# Refining a minibinder against a HigB family toxin

The target was a HigB family toxin from a type II toxin-antitoxin system of Dyadobacter. Its binding site combined one face of a helix with the exposed edge of a strand, and the starting design was a 74-residue minibinder.

Target sequence, possibly one domain of the protein: MFCSNNREFAHPLDRWYDQALKANWASFSDVKQTCNSVDSIGNALFVFNIGGNKCRLIARILFKKRTLYIRFIGTHKEYDKVNLSKL

Starting binder: MSKKTLLRIRLLKPATPEELLKFLEEFADVEEFYLDDGELLIVVSPPSDDVEERVDKLFEKLGDDKVKVIVEER

In silico complex, binder last:
Amino acid sequence: MFCSNNREFAHPLDRWYDQALKANWASFSDVKQTCNSVDSIGNALFVFNIGGNKCRLIARILFKKRTLYIRFIGTHKEYDKVNLSKL
Amino acid sequence: MSKKTLLRIRLLKPATPEELLKFLEEFADVEEFYLDDGELLIVVSPPSDDVEERVDKLFEKLGDDKVKVIVEER
């Protein structure tokens, strides 16, 4: 689920994508070294705060496959409405 | 709902033209692709519900040590 007004987040999101593509993340510890504000929410899902807490991004990270699936990008208010079990 | 799938791919090792063609054959409706300095951006009209299977096929065709993938739906 994506926020319809994400132009405000464009620069921080581009920076996050660049970091995520270049990083060699093998574990949550590696992710936290790159993105200090990341939290694990179970089921291989991780929540990132982007743009100084303006944007939440949820990704499922498959460390062994070097693949990230973006499941959510949105504001704090939109994140509060997300049903995490359906991601 | 999302109408496109965006794949951001970093090539960890150089891919041959044949390997890239095998990859692109998995995506029936490539609208755009860009290759710049070892990063490949592909925009695909998503087939319903099977993008994860297609990513798995990518690793089979290119080798799981050649790529890193971020998948986003728009």
């Amino acid at each position: 689920m994506f926020c319809s007004n994400n132009r405000e987040f464009a620069h921080p999101l581009d920076r996050w994508y660049d970091q995520a593509l270049k990083a060699n993340w093998a574990s949550f510890s590696d992710v936290k070294q790159t993105c200090n504000s990341v939290d694990s929410i179970g089921n291989a899902l991780f929540v990132f705060n982007i743009g100084g807490n303006k944007c939440r991004l949820i990704a499922r990270i498959l460390f062994k496959k070097r693949t990230l699936y973006i499941r959510f990008i949105g504001t704090h208010k939109e994140y509060d409405k997300v049903n995490l079990s359906k991601l | 709902m999302s109408k496109k799938t965006l794949l951001r791919i970093r090539l960890l090792k150089p891919a041959t033209p044949e390997e890239l063609l095998k990859f692109l054959e998995e995506f029936a409706d490539v609208e755009e692709f860009y290759l710049d300095d070892g990063e490949l951006l592909i925009v695909v009209s998503p087939p319903s519900d099977d993008v994860e299977e297609r990513v798995d096929k990518l690793f089979e065709k290119l080798g799981d040590d050649k790529v890193k993938v971020i998948v986003e739906e728009r």

All structures and binding outcomes here were computed, and none was checked by experiment. Each mutant was made from the template, meaning the best design up to that point, and mutations always refer to the binder.

## The paired strands and the helix beside them

The binder's fourth strand paired with the target's edge strand, with the binder's second helix alongside. The first mutant was p.Leu12Tyr + p.Asp56Glu + p.Ile70Val. In the template, loop residue Leu12 rested against target Arg66, helical Asp56 formed a salt bridge with target Lys65, and strand residue Ile70 nestled among target Tyr17, Ala20, Leu21, Leu68 and Ile70. The mutant was far less likely to bind, by the model, and had no reliable placement. The smaller valine may have underfilled that hydrophobic patch, although the other mutations could also have been responsible.

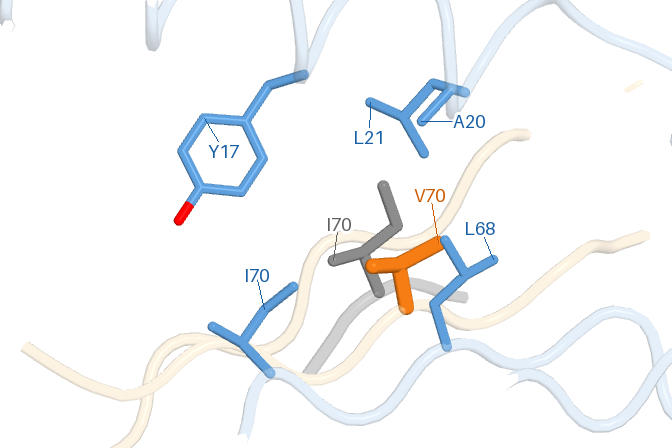
Binder p.Ile70Val, overlaid on the template's pose, with the old side chain in gray, the new one in orange, and target Tyr17, Ala20, Leu21, Leu68 and Ile70 in blue. Here and below, any dashes link polar atoms that lie close in one sampled model; the text goes by what most predictions agree on, which may be fewer bonds.

In the second helix, p.Glu52Gly removed a side chain that lay against target Tyr69 and formed a salt bridge with target Arg71. This was predicted to impair binding severely. No convincing complex emerged, plausibly because glycine both gave up those contacts and loosened the helix.

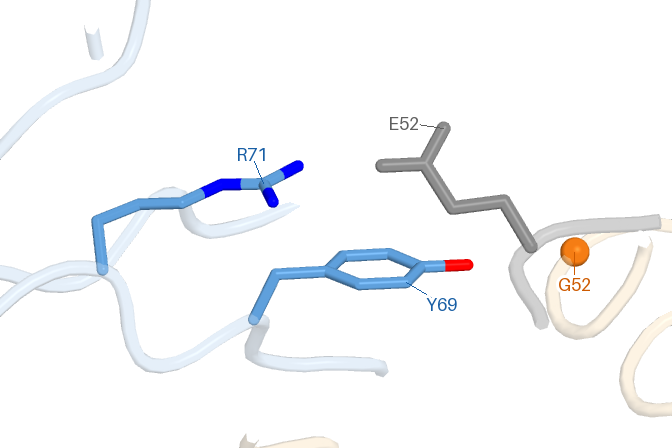
Binder p.Glu52Gly beside target Tyr69 and Arg71.

The mutation p.Val69Thr altered a fourth-strand residue that touched target Thr67 and shared backbone hydrogen bonds with target Arg66 and Leu68. Expected affinity was essentially unchanged, and the template was kept. Threonine lost the side-chain packing but preserved the backbone bonds, probably because its branched shape suits a strand much as valine's does.

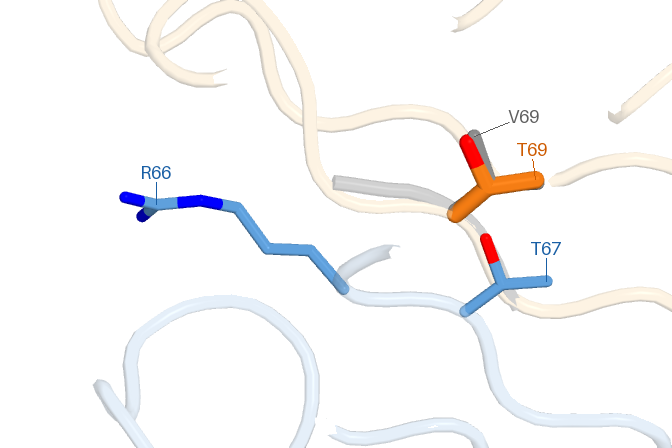
Binder p.Val69Thr opposite target Arg66 and Thr67.

## Polar side chains around the strand pair

Next came p.Glu52Phe + p.Lys68Arg + p.Glu72Gln. Besides Glu52, the partner of target Tyr69 and Arg71, this changed two fourth-strand residues. Lys68 had hydrogen-bonded to the target backbone at Ala20 and Ala23 and leaned on target Leu21 and Arg66, while Glu72 had bonded to target Tyr17 and touched target Phe2 and Ile70. The combination underperformed badly in silico. Its position on the target was uncertain, and no single mutation could be blamed.

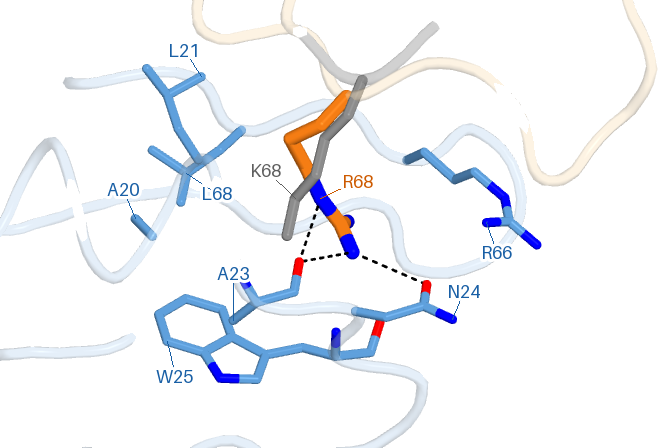
Binder p.Lys68Arg among target Ala20, Leu21, Ala23 and Arg66.

In p.Arg10Lys + p.Asp64Glu + p.Glu73Gly, the original Arg10 reached from the first strand across target Leu21 and Lys22, loop residue Asp64 bonded through its backbone to target Arg66, and Glu73 grazed target Phe2. These changes were expected to reduce affinity. Glu64 kept the bond, Gly73 brushed target Ile70, and Lys10 only just reached target Leu21. Thinner coverage of the target helix was one possible cause.

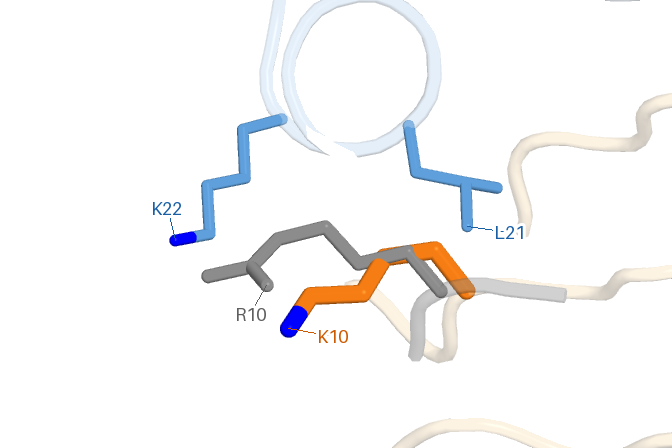
Binder p.Arg10Lys near target Leu21 and Lys22.

With p.Glu72Asp, the acid facing target Phe2, Tyr17 and Ile70 became one carbon shorter. By the model, this mutant was less likely to bind. Asp72 retained the bond to target Tyr17 and the contact with target Ile70, but no longer lay against Phe2. Binder Glu73 gained a salt bridge to target Arg71, while binder Val67 lost its backbone bond to target Arg66. The result suggested that reach mattered even with charge preserved.

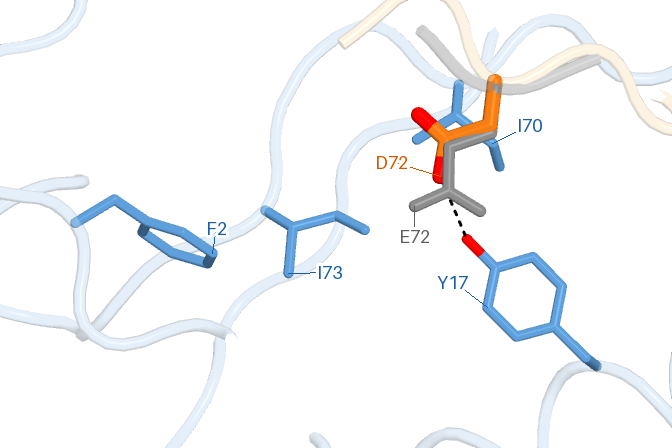
Binder p.Glu72Asp with target Phe2, Tyr17, Ile70 and Ile73.

The mutant p.Arg8His + p.Glu52Ser + p.Val71His replaced a first-strand arginine lying over target Tyr17 and Leu21, the glutamate beside target Tyr69 and Arg71, and a fourth-strand valine. That valine touched target Tyr69 and paired with the backbone of target Leu68 and Ile70. Binding was predicted to be greatly impaired, and no dependable arrangement was found. Histidine may have crowded the strand pair, though losing Glu52 might have been enough.

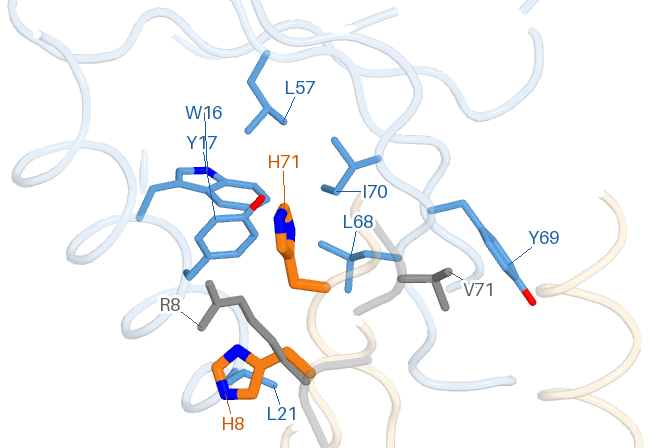
Binder p.Val71His and p.Arg8His, overlaid on the template's pose, near target Tyr17, Leu21, Leu68, Tyr69 and Ile70.

A charge reversal, p.Glu72Lys, was made at the position contacting target Phe2, Tyr17 and Ile70. It was expected to reduce affinity sharply, and the binder could not be placed with confidence. Unlike glutamate or aspartate, a charged lysine side chain cannot accept a hydrogen bond from tyrosine, which may explain the loss.

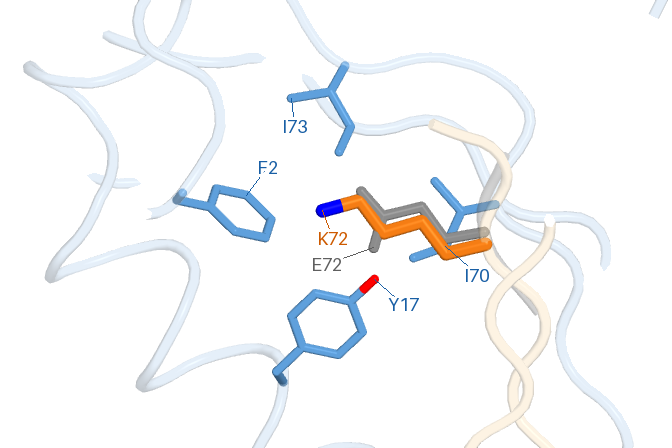
Binder p.Glu72Lys with target Phe2, Tyr17, Ile70 and Ile73.

## The second helix and the rim

The mutation p.Phe59Tyr added a hydroxyl to a second-helix ring that rested on target Lys65. In silico it performed about as well as the template, and it was not adopted. Tyr59 hydrogen-bonded to target Thr67 and the backbone of target Lys65 and Arg66. Meanwhile, binder Arg8 slipped off target Leu21 and binder Val67 lost its bond to target Arg66, so gains and losses may have cancelled.

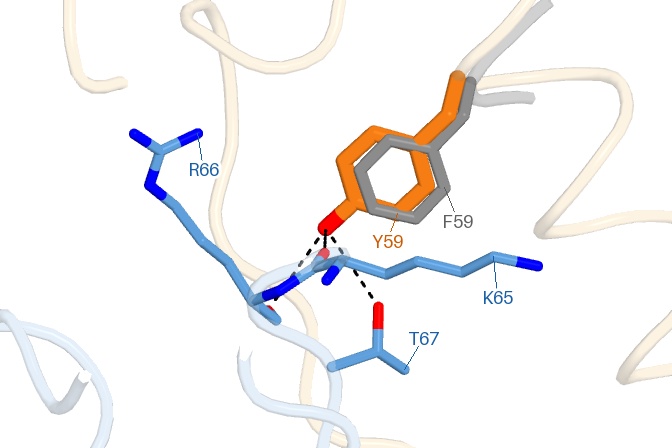
Binder p.Phe59Tyr beside target Lys65, Arg66 and Thr67.

In the loop before that helix, p.Ser48Glu changed a residue with no lasting target contact. The mutation was predicted to improve binding, and this mutant became the template. Glu48 also stayed clear of the target. Elsewhere, binder Arg74 settled against target Phe2 and binder Phe59 left target Lys65, but the contacts offered no clear explanation for the gain.

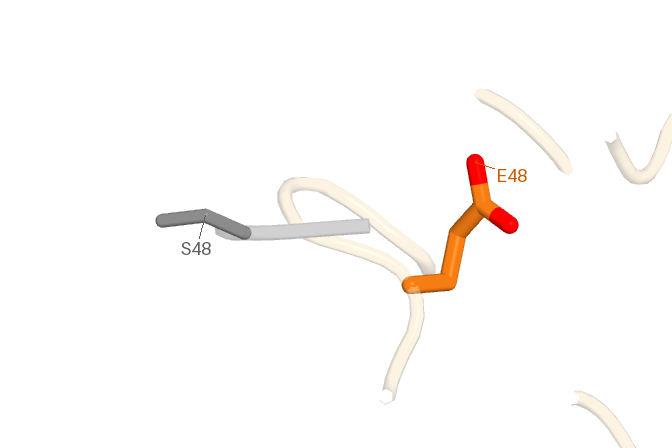
Binder p.Ser48Glu, with the old binder overlaid on the new pose and no target residue near enough to draw.

Then came p.Leu12Ile + p.Glu39Lys + p.Glu52Asp. In the new template, Leu12 touched target Arg66, third-strand Glu39 touched target Leu21 near the similarly charged target Asp18, and Glu52 lay against target Tyr69. The mutant underperformed by a wide margin in silico. Lys39 formed a salt bridge with target Asp18 and Asp52 bonded to target Tyr69, but Ile12 made no stable contact, and packing by other residues against target Phe2, Ala20 and Thr67 was lost. The new polar contacts apparently could not make up for a looser fit.

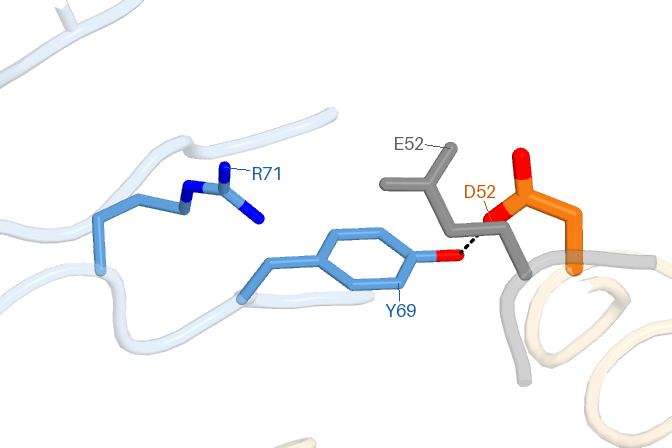
Binder p.Glu52Asp beside target Tyr69 and Arg71.

## The loop entering the fourth strand

The mutant p.Asp64Val + p.Lys68Thr + p.Val69Thr changed three residues that all contacted target Arg66. Lys68 also reached target Ala20, Leu21 and Ala23, and Val69 met target Thr67 and Leu68. This design was far more likely to bind, by the model, and became the template.

Val64 had no steady partner, Thr68 bonded to the backbone of target Ala20 and Leu21 while resting on Leu21, and Thr69 maintained the strand pairing. Binder Glu52 now bonded to target Tyr69 and took over from Asp56 the salt bridge with target Lys65, whose backbone gained a bond from binder Lys66. Binder Leu12 and Val67 let go of target Arg66. A compact, strand-favoring threonine at position 68 may have allowed better seating, but only p.Val69Thr had been tested alone, with a neutral result on an earlier template.

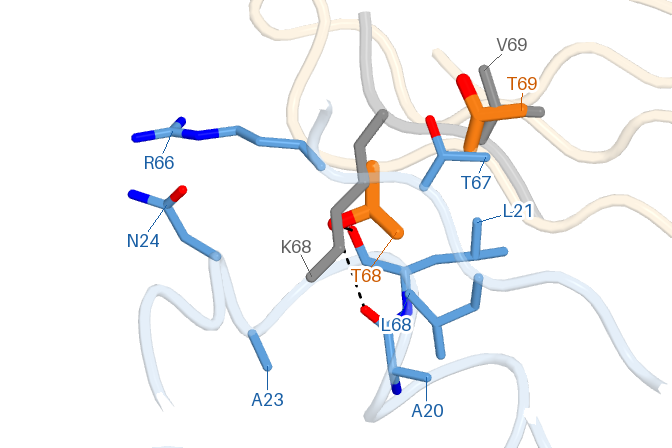
Binder p.Lys68Thr and p.Val69Thr with target Ala20, Leu21, Arg66, Thr67 and Leu68.

In p.Leu6Ile + p.Glu52Gly + p.Lys66Gln, first-strand Leu6 had lacked a regular contact, Glu52 had held target Lys65 and Tyr69, and Lys66 had bonded to target Thr67 and the backbone of target Lys65 and Arg66. A large reduction in affinity was expected. The binder shifted: Ile6 met target Phe2, Tyr17 and Leu21, Gly52 lost contact, and Gln66 bonded to target Asn24 and lay against target Arg66. Removing two polar anchors together probably let it slide.

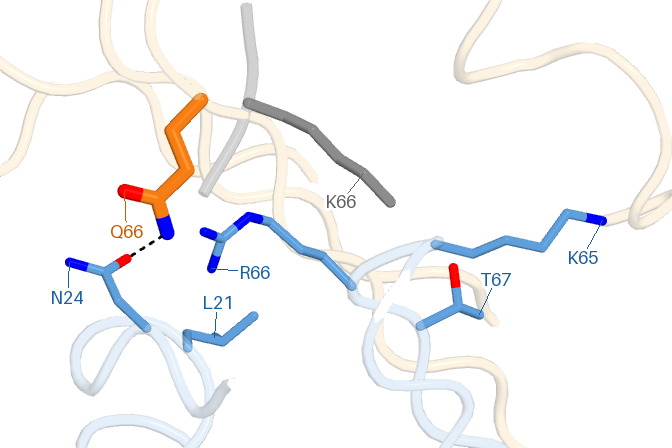
Binder p.Lys66Gln among target Leu21, Asn24, Lys65, Arg66 and Thr67.

## Both ends of the fourth strand

Near the binder's C-terminus, p.Glu73Leu replaced a residue with no consistent target contact. It was predicted to impair binding heavily. Leu73 did not engage the target either, so the contacts left this result unexplained.

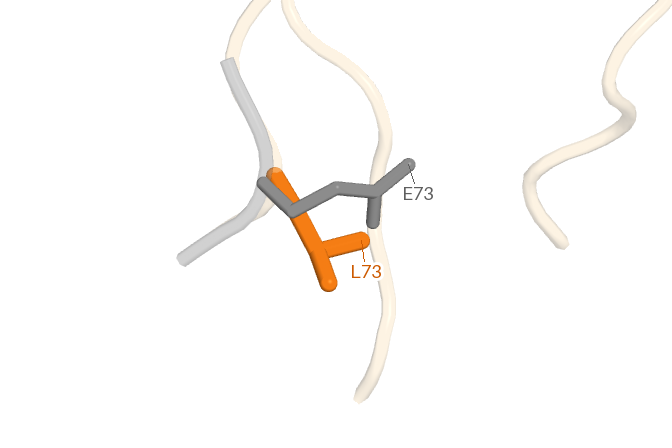
Binder p.Glu73Leu, with no target residue close enough to show.

The single mutation p.Lys66Asn shortened the loop residue that bonded to target Lys65, Arg66 and Thr67. The model rated this mutant much less likely to bind. Asn66 merely skimmed target Arg66, binder Val67 left target Lys22, and binder Glu52 lost its polar links to target Lys65 and Tyr69, although binder Asp56 regained its salt bridge. Lysine's long reach may have held this whole region in place.

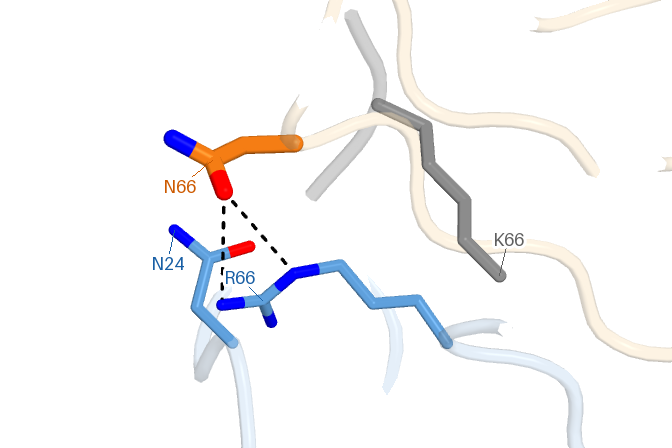
Binder p.Lys66Asn, with the old binder overlaid on the new pose, near target Asn24 and Arg66.

With p.Glu72Leu, a hydrophobic side chain replaced the acid that bonded to target Tyr17 and touched target Ile70. The mutant markedly underperformed in silico and yielded no trustworthy complex. Leucine's side chain cannot hydrogen-bond, which again pointed to a need for an acceptor here.

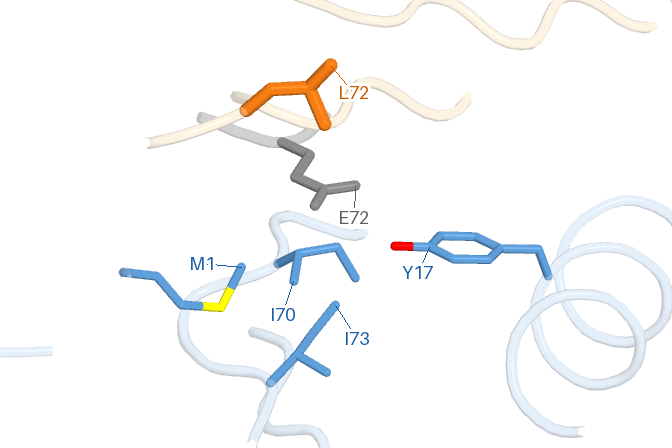
Binder p.Glu72Leu, overlaid on the template's pose, near target Met1, Tyr17, Ile70 and Ile73.

## The interface as a whole

The best design carried p.Ser48Glu + p.Asp64Val + p.Lys68Thr + p.Val69Thr. It far outperformed the starting binder in silico, with a confidently predicted interface.

Final binder: MSKKTLLRIRLLKPATPEELLKFLEEFADVEEFYLDDGELLIVVSPPEDDVEERVDKLFEKLGVDKVTTIVEER

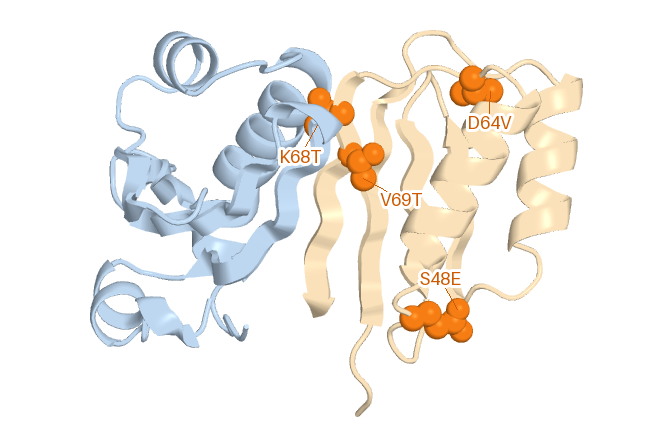
The whole final complex, with the target in pale blue, the binder in pale orange, and side chains that differ from the start as orange spheres.

The predictions favored a binder strand whose positions 69 and 71 paired with the backbone of target Arg66, Leu68 and Ile70. Branched side chains suited this strand: threonine at 68 against the end of the target helix, threonine or valine at 69, isoleucine at 70 in the hydrophobic patch, and valine at 71 against target Tyr69. Binder Arg8 and Arg10 covered the target helix around Leu21. Most of these preferences were tested only in combination.

Single mutations gave firmer support to three long polar binder residues: Glu52 beside target Lys65 and Tyr69, Lys66 at the start of the target's edge strand, and Glu72 bonded to target Tyr17. Glutamate was also favored at binder positions 48 and 73, despite having no steady contact. The predictions argued against shortening the three anchors, putting a positive or hydrophobic side chain at 72 or leucine at 73, and trading close packing for a new salt bridge.